# Side-chain chemistry at a minibinder interface with a TetR-family regulator

A protein surface that mixes carboxylates with aliphatic and aromatic side chains poses a problem of desolvation. Covering its nonpolar groups is generally favorable, but any charge that loses water in the process needs a compensating partner. The largely helical site considered here is such a surface. It belongs to the transcriptional regulator TetR C-terminal Firmicutes type domain-containing protein of an Erysipelotrichaceae bacterium, and its designed partner is a 72-residue minibinder. All structures and binding outcomes are computational estimates, and none has been measured.

Target sequence: MKTEHRLAETLKSLMSEVPLDSISVTMLSERCKINRQTFYYHFHDIYDLLTLVFLDESIPKAEEATNIKKLVKIIYAYYTSNKNFIDATLSSAGKELFQEFIYNICYQNILRFIEEIIESKKLKPNDRKTIARFYALAYSNSIVYYLSTYKTKSLEGLMNCFCFEDEDNLKKAVRNFAKIRRK

Starting binder sequence: MFVRLALRLAEMALRLYRKASRAGGREGRRFARKAQKLLRKLKAKGMFDDIFDVVEQQDDPELKRLLRAAKQ

Modelled complex:
């Protein structure tokens, strides 16, 4: 366990210095002061390790968000605090892992927002999950697209991708689905 | 659909169980405990619901059995 965490921290550090494609098991093992056999005891390849990195990763204060717009701002702050690591991930085969990490952050918090809407009590748990999935797919893909496509980035630029969205749209989706279920 | 991260974690756990079977004894028990730990992380993150239906459609009976057992 401690060895796995040391390897994960070392990978993140190396990714802030060099492209992920340049990181070998030998390089990682030498930085960690372990032999290659110890790495292969824990992991098949570096992408197994990167998977663990994102599994254990969190976004500070994400659970404090009271709506999707605030959640997007918190996600952007996380990006700027981890810019080199995330940029290295986005330019690699690891992009899909980051995309899934952001999706899960969005899904869990949007599901929580839905469950706080009074009308959601009329919905089955799977109906709430359906709405959360729809919004989480839209927001997470838009965020990752923005971060991976634009060279000059800003919070204002990111928020402009969602300028047509407001807090009432999620409520309306919940109320609409509740009406459908009563019929 | 977010199945890649959860699916890779499940595959990592499966590879550890296979190592456990090959090693046997005390070494085998160490690998099995590592696999169980990864599956507990998958469960704690709520990722079973995300991948269970997808894995049920795959032609990998061993992975299906692993995830069904871990869901309980």
């Amino acid at each position: 366990m401690k060895t796995e965490h040391r390897l994960a921290e070392t990978l993140k550090s190396l990714m802030s210095e060099v492209p992920l494609d340049s990181i070998s098991v030998t390089m990682l093992s030498e930085r960690c002061k372990i032999n290659r056999q110890t790495f292969y005891y824990h992991f098949h390849d570096i992408y197994d390790l990167l998977t663990l990195v994102f599994l254990d990763e969190s976004i500070p204060k994400a659970e404090e968000a009271t709506n999707i717009k605030k959640l997007v701002k918190i996600i952007y702050a996380y990006y700027t605090s981890n810019k080199n690591f995330i940029d290295a991930t986005l330019s690699s085969a690891g992009k899909e892992l980051f995309q899934e990490f952001i999706y899960n952050i969005c899904y869990q918090n949007i599901l929580r927002f839905i469950e706080e809407i009074i009308e959601s009590k009329k919905l089955k748990p799977n109906d709430r999950k359906t709405i959360a999935r729809f919004y989480a797919l839209a927001y997470s893909n838009s965020i990752v697209y923005y971060l991976s496509t634009y060279k000059t980035k800003s919070l204002e630029g990111l928020m402009n991708c969602f300028c047509f969205e407001d807090e009432d749209n999620l409520k309306k989706a919940v109320r609409n689905f509740a009406k459908i279920r009563r019929k | 659909m977010f199945v890649r991260l959860a699916l890779r974690l499940a595959e990592m756990a499966l590879r550890l169980y296979r190592k456990a079977s090959r090693a046997g004894g005390r070494e085998g028990r160490r690998f099995a405990r590592k696999a169980q730990k990864l599956l507990r992380k998958l469960k704690a993150k709520g990722m079973f619901d995300d991948i269970f239906d997808v894995v049920e459609q795959q032609d990998d009976p061993e992975l299906k059995r692993l995830l069904r057992a871990a869901k309980q």

In the starting model, the binder's first helix lays Leu5, Leu9 and Met12 across a target patch that includes Phe43, Thr51, Leu55 and Leu97. Alongside them, binder Arg4 pairs with target Glu96, and binder Arg8 and Arg15 with target Asp48. The second helix reaches target Tyr41, His42 and further acidic groups. Substitutions always refer to the binder, and each mutant is made from, and compared with, the best design so far.

## Leu9→Val

Predicted affinity rises with Leu9→Val, which is carried forward. Both side chains rest against target Leu55 from the first helix, while binder Lys45 gains hydrogen bonds to target Asn104 and the Glu57 backbone. The shorter valine may let the neighboring helix settle more favorably without giving up the nonpolar contact.

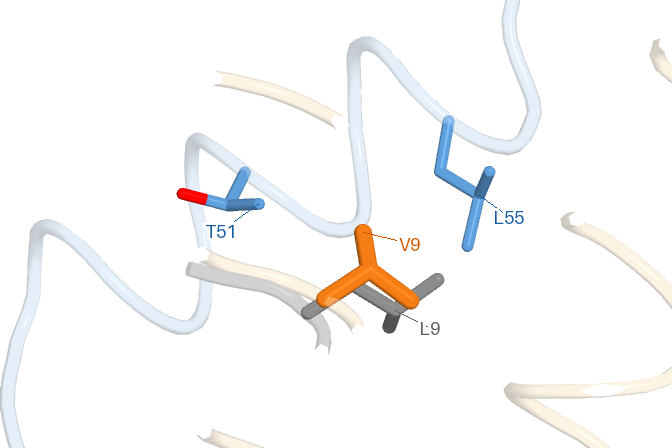
Leu9→Val beside target Thr51 and Leu55, with the old side chain gray, the new one orange and target residues blue. Throughout, dashed lines are the polar contacts of just the one model drawn; only those that persist from model to model count as bonds in the text.

## Met1→His, Val9→His, Lys45→Ser and Gly46→Thr

This mutant underperforms severely in silico and is discarded. His9 hydrogen-bonds to target Glu100 instead of covering Leu55, Ser45 loses the lysine's links to target Leu55, Glu57 and Asn104, and the binder shifts position. His1 and Thr46 only graze the target. Loss of the contacts around Leu55 is a plausible cause, although no substitution is isolated.

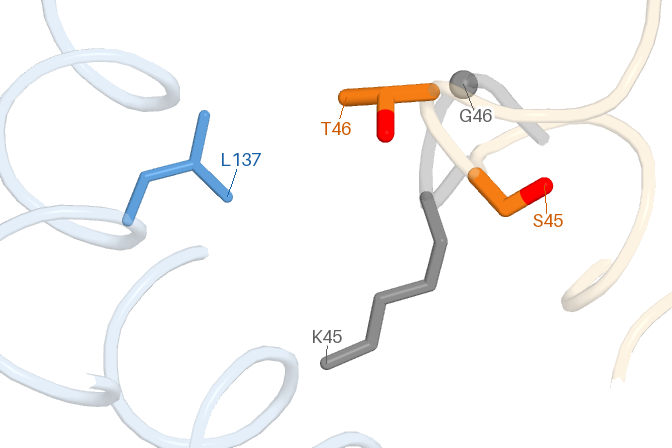
Lys45→Ser and Gly46→Thr with target Leu137, the old binder superimposed on the new pose.

## Phe31→His

Phe31→His leaves predicted affinity essentially unchanged and is not adopted here. Either ring lies against target Tyr41 from the second helix, suggesting that this contact tolerates a more polar partner. Binder Lys34 loses its salt bridge to target Glu4 without an evident net cost.

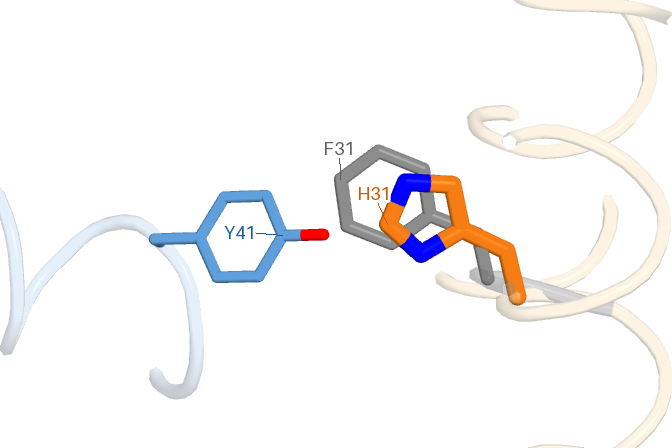
Phe31→His beside target Tyr41.

## Met1→Tyr, Lys37→Glu, Leu38→Trp and Lys45→Tyr

The predicted effect of these substitutions is negative, and they are set aside. In the second helix, Trp38 reaches target Met1, Phe43, Leu52 and Leu55, far more surface than leucine covers. However, Tyr45 gives up backbone hydrogen bonds with target Leu55 and Glu57 in favor of Glu100, and binder Glu37 lies near the like charge of target Glu4. Tyr1 makes only glancing contact. The changes at 37 and 45 may outweigh the added burial, or the tryptophan may itself fit poorly.

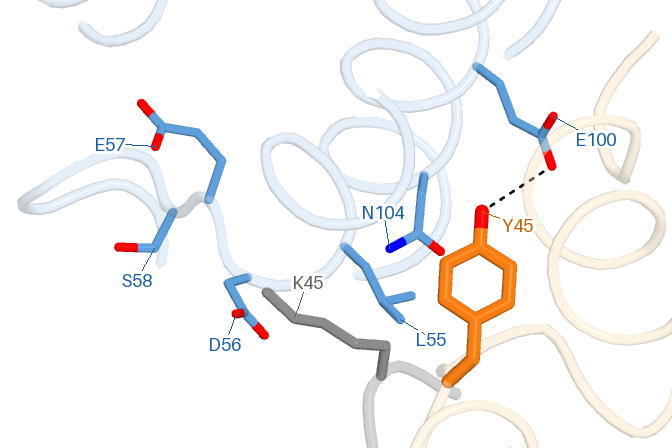
Lys45→Tyr among target Leu55, Asp56, Glu57, Glu100 and Asn104.

## Arg30→Phe

Arg30→Phe is neutral in silico, so arginine stays. At this second-helix position, a hydrogen bond to target Tyr41 gives way to nonpolar contact with the same residue. Tyrosine offers both polar and aromatic surfaces, and the two ways of engaging it appear comparable.

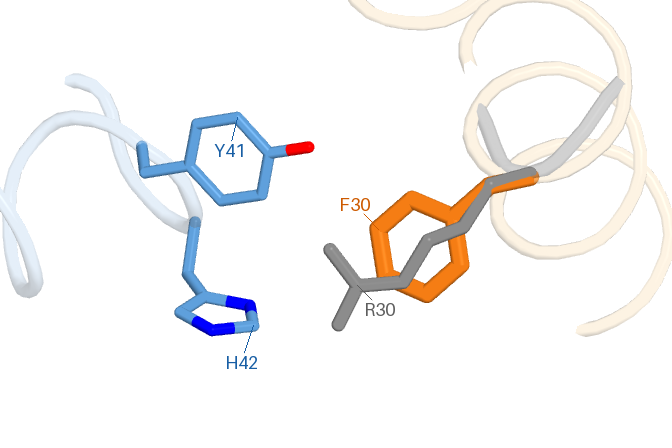
Arg30→Phe near target Tyr41 and His42.

## Arg30→Lys

With Arg30→Lys, predicted affinity holds steady, and arginine is again retained. Lysine keeps the charge but loses the hydrogen bond and scarcely reaches target Tyr41. Taken with the phenylalanine mutant, this suggests that position 30 contributes little.

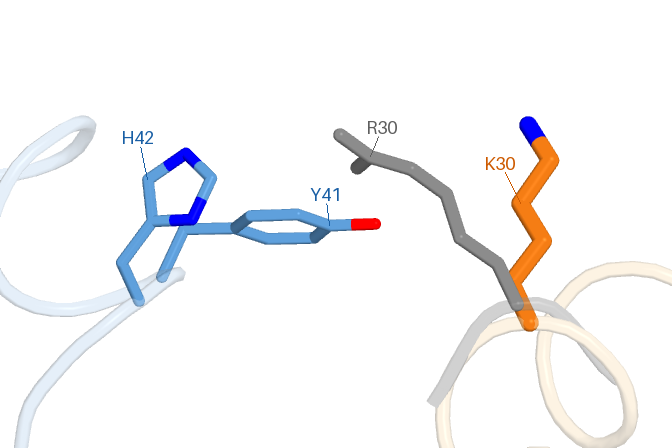
Arg30→Lys near target Tyr41 and His42.

## Phe2→His, Ala6→Pro and Lys34→Leu

This combination outperforms the best design so far in silico and replaces it. In the N-terminal loop, His2 keeps the phenylalanine's contacts with target Tyr103 and Leu137 and adds Gln99 and Glu100. Pro6 brushes target Glu100 from early in the first helix, where proline is usually easier to accommodate than in the middle. Leu34 leans on target His42, replacing the lysine's hydrogen bond to it and salt bridge to Glu4.

Binder Asp49 also loses its salt bridge to target Lys129. These ion pairs thus seem dispensable, though the gain cannot be assigned to one substitution.

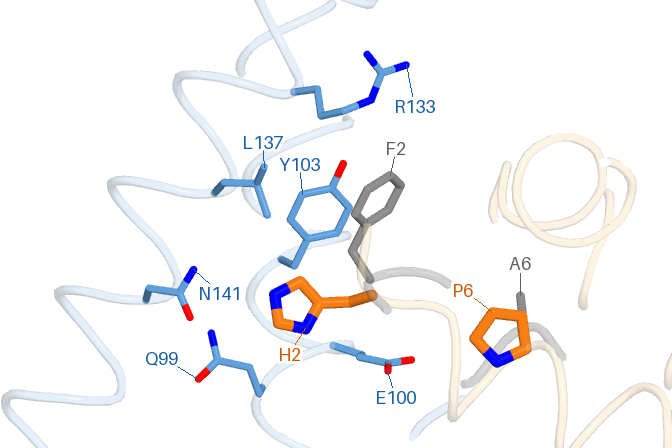
Phe2→His and Ala6→Pro with target Gln99, Glu100, Tyr103 and Leu137.

## Met1→Ser, Leu16→His and Phe31→His

Together these have a positive predicted effect, and all three are kept. Where Leu16 only skims the target from the first helix, His16 lies against target His42 and hydrogen-bonds to its backbone. His31 maintains contact with target Tyr41, and Ser1 gives up the methionine's contact with target Arg133. Since Phe31→His alone is neutral in the earlier design, His16 is the likeliest contributor, although it is not tested separately.

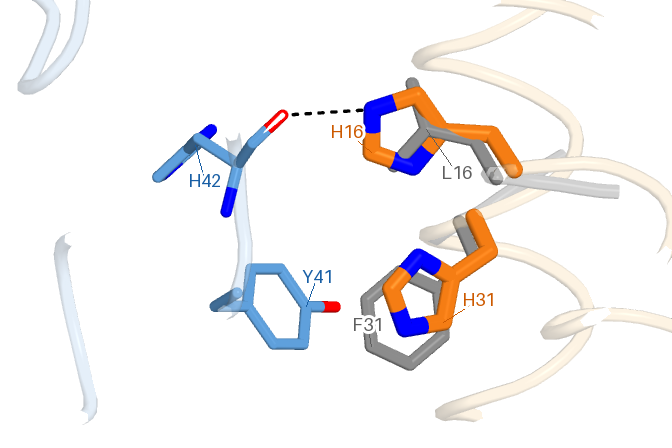
Leu16→His and Phe31→His beside target Tyr41 and His42.

## Lys37→Asp, Lys41→Arg, Arg65→Ala and Leu66→Val

Predicted affinity rises, making this mutant the best design so far. Lys41 pairs with target Asp56, whereas the broader guanidinium of Arg41 bridges both Asp56 and Glu4. Asp37 removes a positive charge near target Lys2, and binder Met12 and Leu38 gain contact with target Leu52. Positions 65 and 66, in the fourth helix, have no persistent target contact. Better charge matching along the second helix is therefore a reasonable explanation for the joint result.

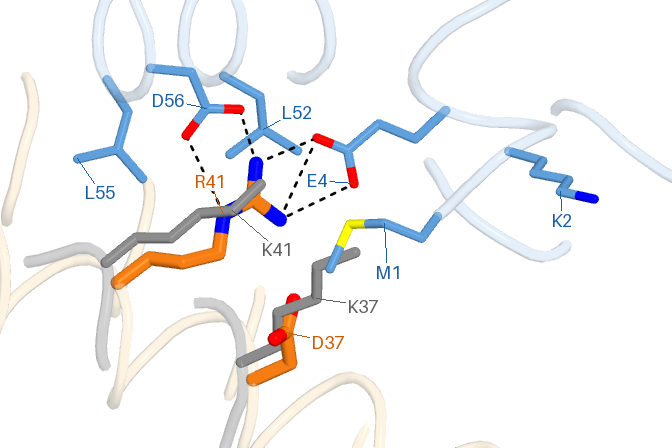
Lys41→Arg and Lys37→Asp with target Met1, Lys2, Glu4 and Asp56.

## Tyr17→Phe, Ser21→Ala and Lys71→Arg

Predicted affinity falls with this set, which is not kept. None of the three positions engages the target steadily, before or after. Elsewhere, binder Lys19 loses its hydrogen bond to the target Tyr40 backbone, and contacts around target Thr51 rearrange. The effect may be indirect, as the contacts do not show how these substitutions produce it.

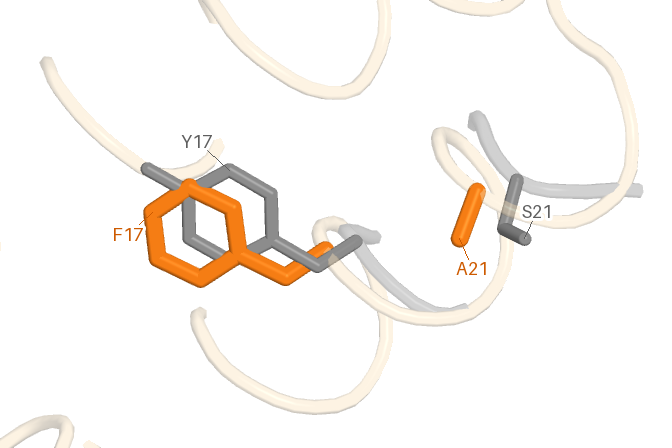
Tyr17→Phe and Ser21→Ala, with no target residue close enough to draw.

## Gln58→Met

Gln58→Met makes no appreciable predicted difference and is left out. This loop position lies off the interface with either side chain. A salt bridge appears between binder Asp50 and target Arg133, but brings no discernible benefit.

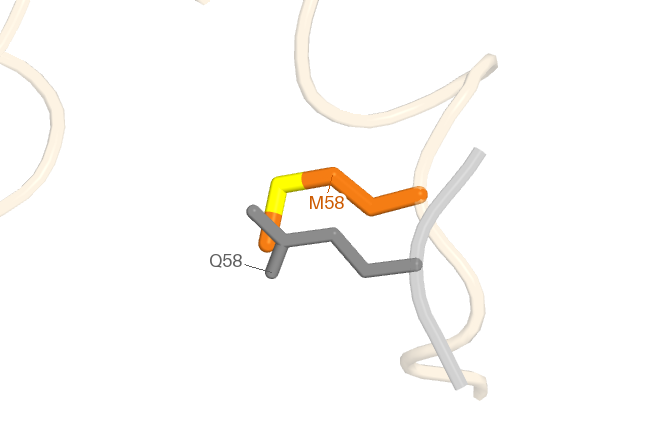
Gln58→Met, with no target residue nearby.

## Arg4→Asn, Arg8→Glu, Val9→Asp and Leu42→Phe

The predicted effect is strongly negative, and the mutant is rejected. It cannot be placed reliably on the target, so only the former contacts can be interpreted. Arg4 pairs with target Glu96, Arg8 with target Asp45 and Asp48, and Val9 covers target Leu55, which Leu42 just reaches. Removing the arginines and introducing carboxylates probably turns attraction into repulsion, while also presenting a charge to a nonpolar patch.

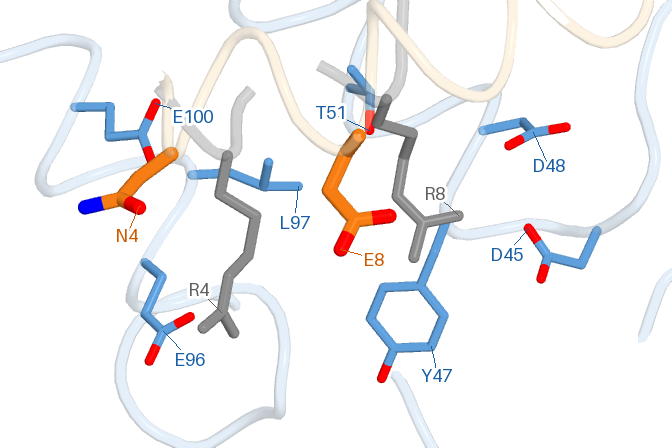
Arg8→Glu and Arg4→Asn overlaid on the earlier design's pose, near target Asp45, Asp48, Glu96 and Glu100.

## Leu5→Val, Met12→Thr, Arg15→Met and Met47→Ser

Here predicted affinity falls sharply, and nothing is carried forward. Thr12 loses the methionine's contacts with target Phe43, Asp48 and Leu52, and Met15 cannot form the salt bridge to Asp48. Val5 no longer reaches target Thr51, Phe54 or Leu55. Ser47, in the third helix, gains hydrogen bonds to target Glu100 and Asn104, but these apparently cannot offset such extensive losses along the first helix.

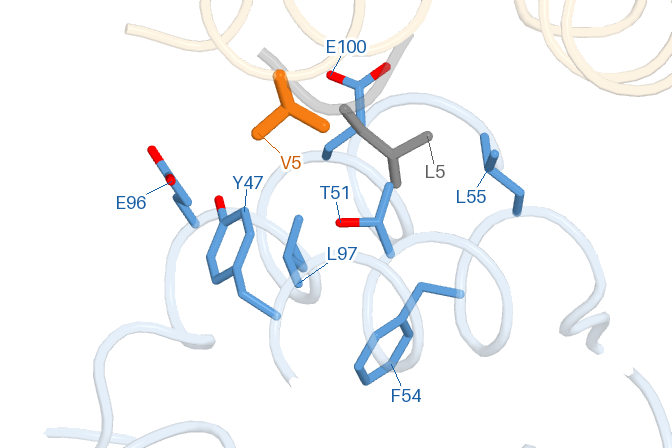
Leu5→Val among target Thr51, Phe54, Leu55, Leu97 and Glu100.

## Glu11→Gln, Ser21→Ala and Leu67→Met

In silico, this mutant performs on a par with the best design so far, which stands. None of these helical positions makes lasting contact with the target. The tolerance of Ser21→Ala here suggests that it does not by itself explain the decline seen alongside Tyr17→Phe and Lys71→Arg.

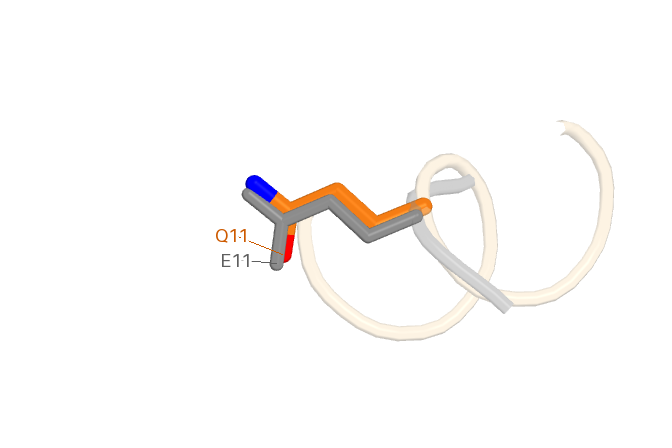
Glu11→Gln, with no target residue within drawing distance.

## Val3→Lys, Arg8→Tyr and His31→Leu

The mutant underperforms in silico and is dropped. Tyr8 hydrogen-bonds to target Tyr47 and Glu96 but forfeits the salt bridges to Asp45 and Asp48. Binder Arg4 switches its ion pair from target Glu96 to Glu100, Lys3 remains peripheral, and Leu31 still meets target Tyr41. A neutral ring at position 8 seems a poor replacement for a cation, although the accompanying changes may contribute.

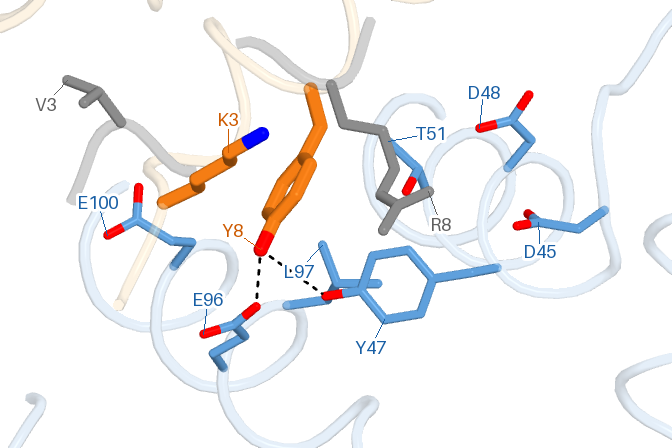
Arg8→Tyr and Val3→Lys with target Asp45, Tyr47, Asp48, Glu96 and Glu100.

## Leu5→Met

Predicted affinity is about level after Leu5→Met, and leucine remains. Methionine preserves contact with target Phe54 and Leu97 and the backbone hydrogen bond to Glu100, while losing Thr51 and Leu55. Binder Met47 now touches target Leu55, which may compensate.

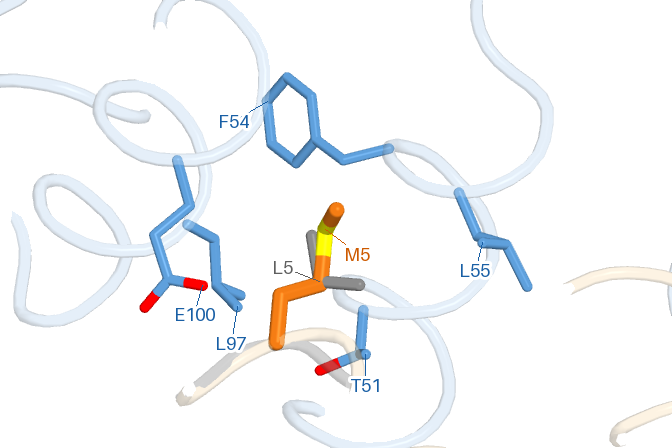
Leu5→Met among target Thr51, Phe54, Leu55, Leu97 and Glu100.

## Glu56→Met

Glu56→Met has a negligible predicted effect and is not retained. Neither side chain engages the target from this third-helix position. Binder His2 gains contact with target Leu137 and binder Leu5 loses its backbone hydrogen bond to target Glu100, changes that are either minor or offsetting.

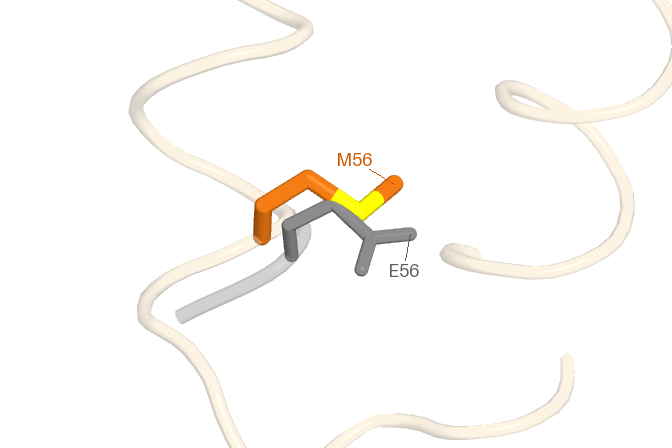
Glu56→Met, with no target residue in range.

## Pro6→Val, His16→Arg and Glu27→Lys

These substitutions have a negative predicted effect and are not adopted. Arg16 keeps the hydrogen bond to the target His42 backbone and adds a salt bridge to Glu4, but no longer nestles against His42. Val6 and Lys27 lose marginal contacts. Meanwhile, binder Arg8 releases target Asp45, binder Met12 and Leu38 leave target Leu52, and binder Asp37 approaches the like charge of target Glu4. The new ion pair may come at the expense of the wider fit.

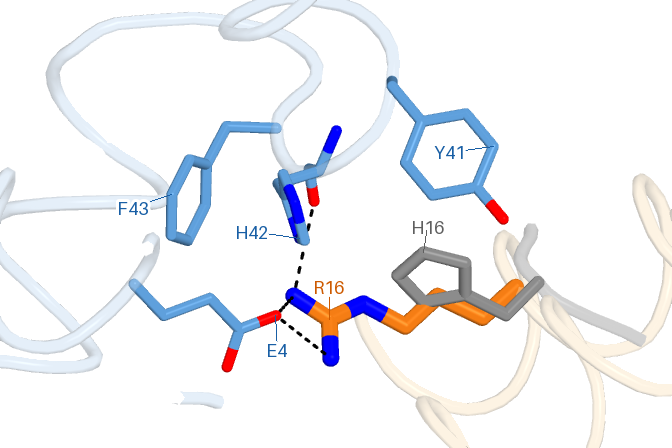
His16→Arg with target Glu4, Tyr41, His42 and Phe43.

## The resulting design and the preferences of the site

The best design overall far outperforms the starting binder in silico, and its interface is predicted with confidence. It carries Met1→Ser, Phe2→His, Ala6→Pro, Leu9→Val, Leu16→His, Phe31→His, Lys34→Leu, Lys37→Asp, Lys41→Arg, Arg65→Ala and Leu66→Val.

Final binder sequence: SHVRLPLRVAEMALRHYRKASRAGGREGRRHARLAQDLLRRLKAKGMFDDIFDVVEQQDDPELKAVLRAAKQ

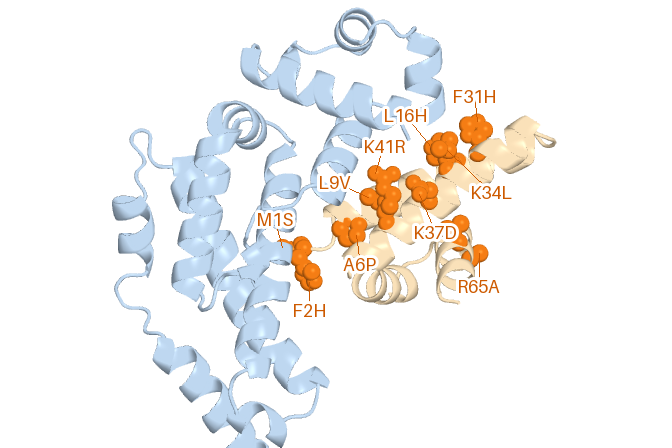
The final complex, with the target pale blue, the binder pale orange and side chains that differ from the start as orange spheres.

The predictions favor a first helix with a nonpolar ridge flanked by positive charge. Leucine or methionine at binder position 5, valine at 9 and methionine at 12 cover the target patch formed by Phe43, Leu52, Phe54, Leu55 and Leu97. Arginines at 4, 8 and 15 complement target Glu96, Asp45 and Asp48. Farther along, binder His16 and Lys19 hydrogen-bond to the target backbone at His42 and Tyr40.

On the second helix, the favored design has Arg41 between target Glu4 and Asp56, Lys45 reaching the target Glu57 backbone, and leucines at 34 and 38 against target His42 and Leu52. Binder positions 30 and 31, beside target Tyr41, are more permissive, and single substitutions away from the interface offer no predicted gain.

Only Leu9→Val is shown to help on its own, so most of these preferences are inferred from combined substitutions. With that reservation, the predictions argue against polar or charged residues at binder position 9, shortened side chains at 5 and 12, loss of the interfacial arginines or Lys45, and new contacts that displace those on the central nonpolar patch and its acidic rim.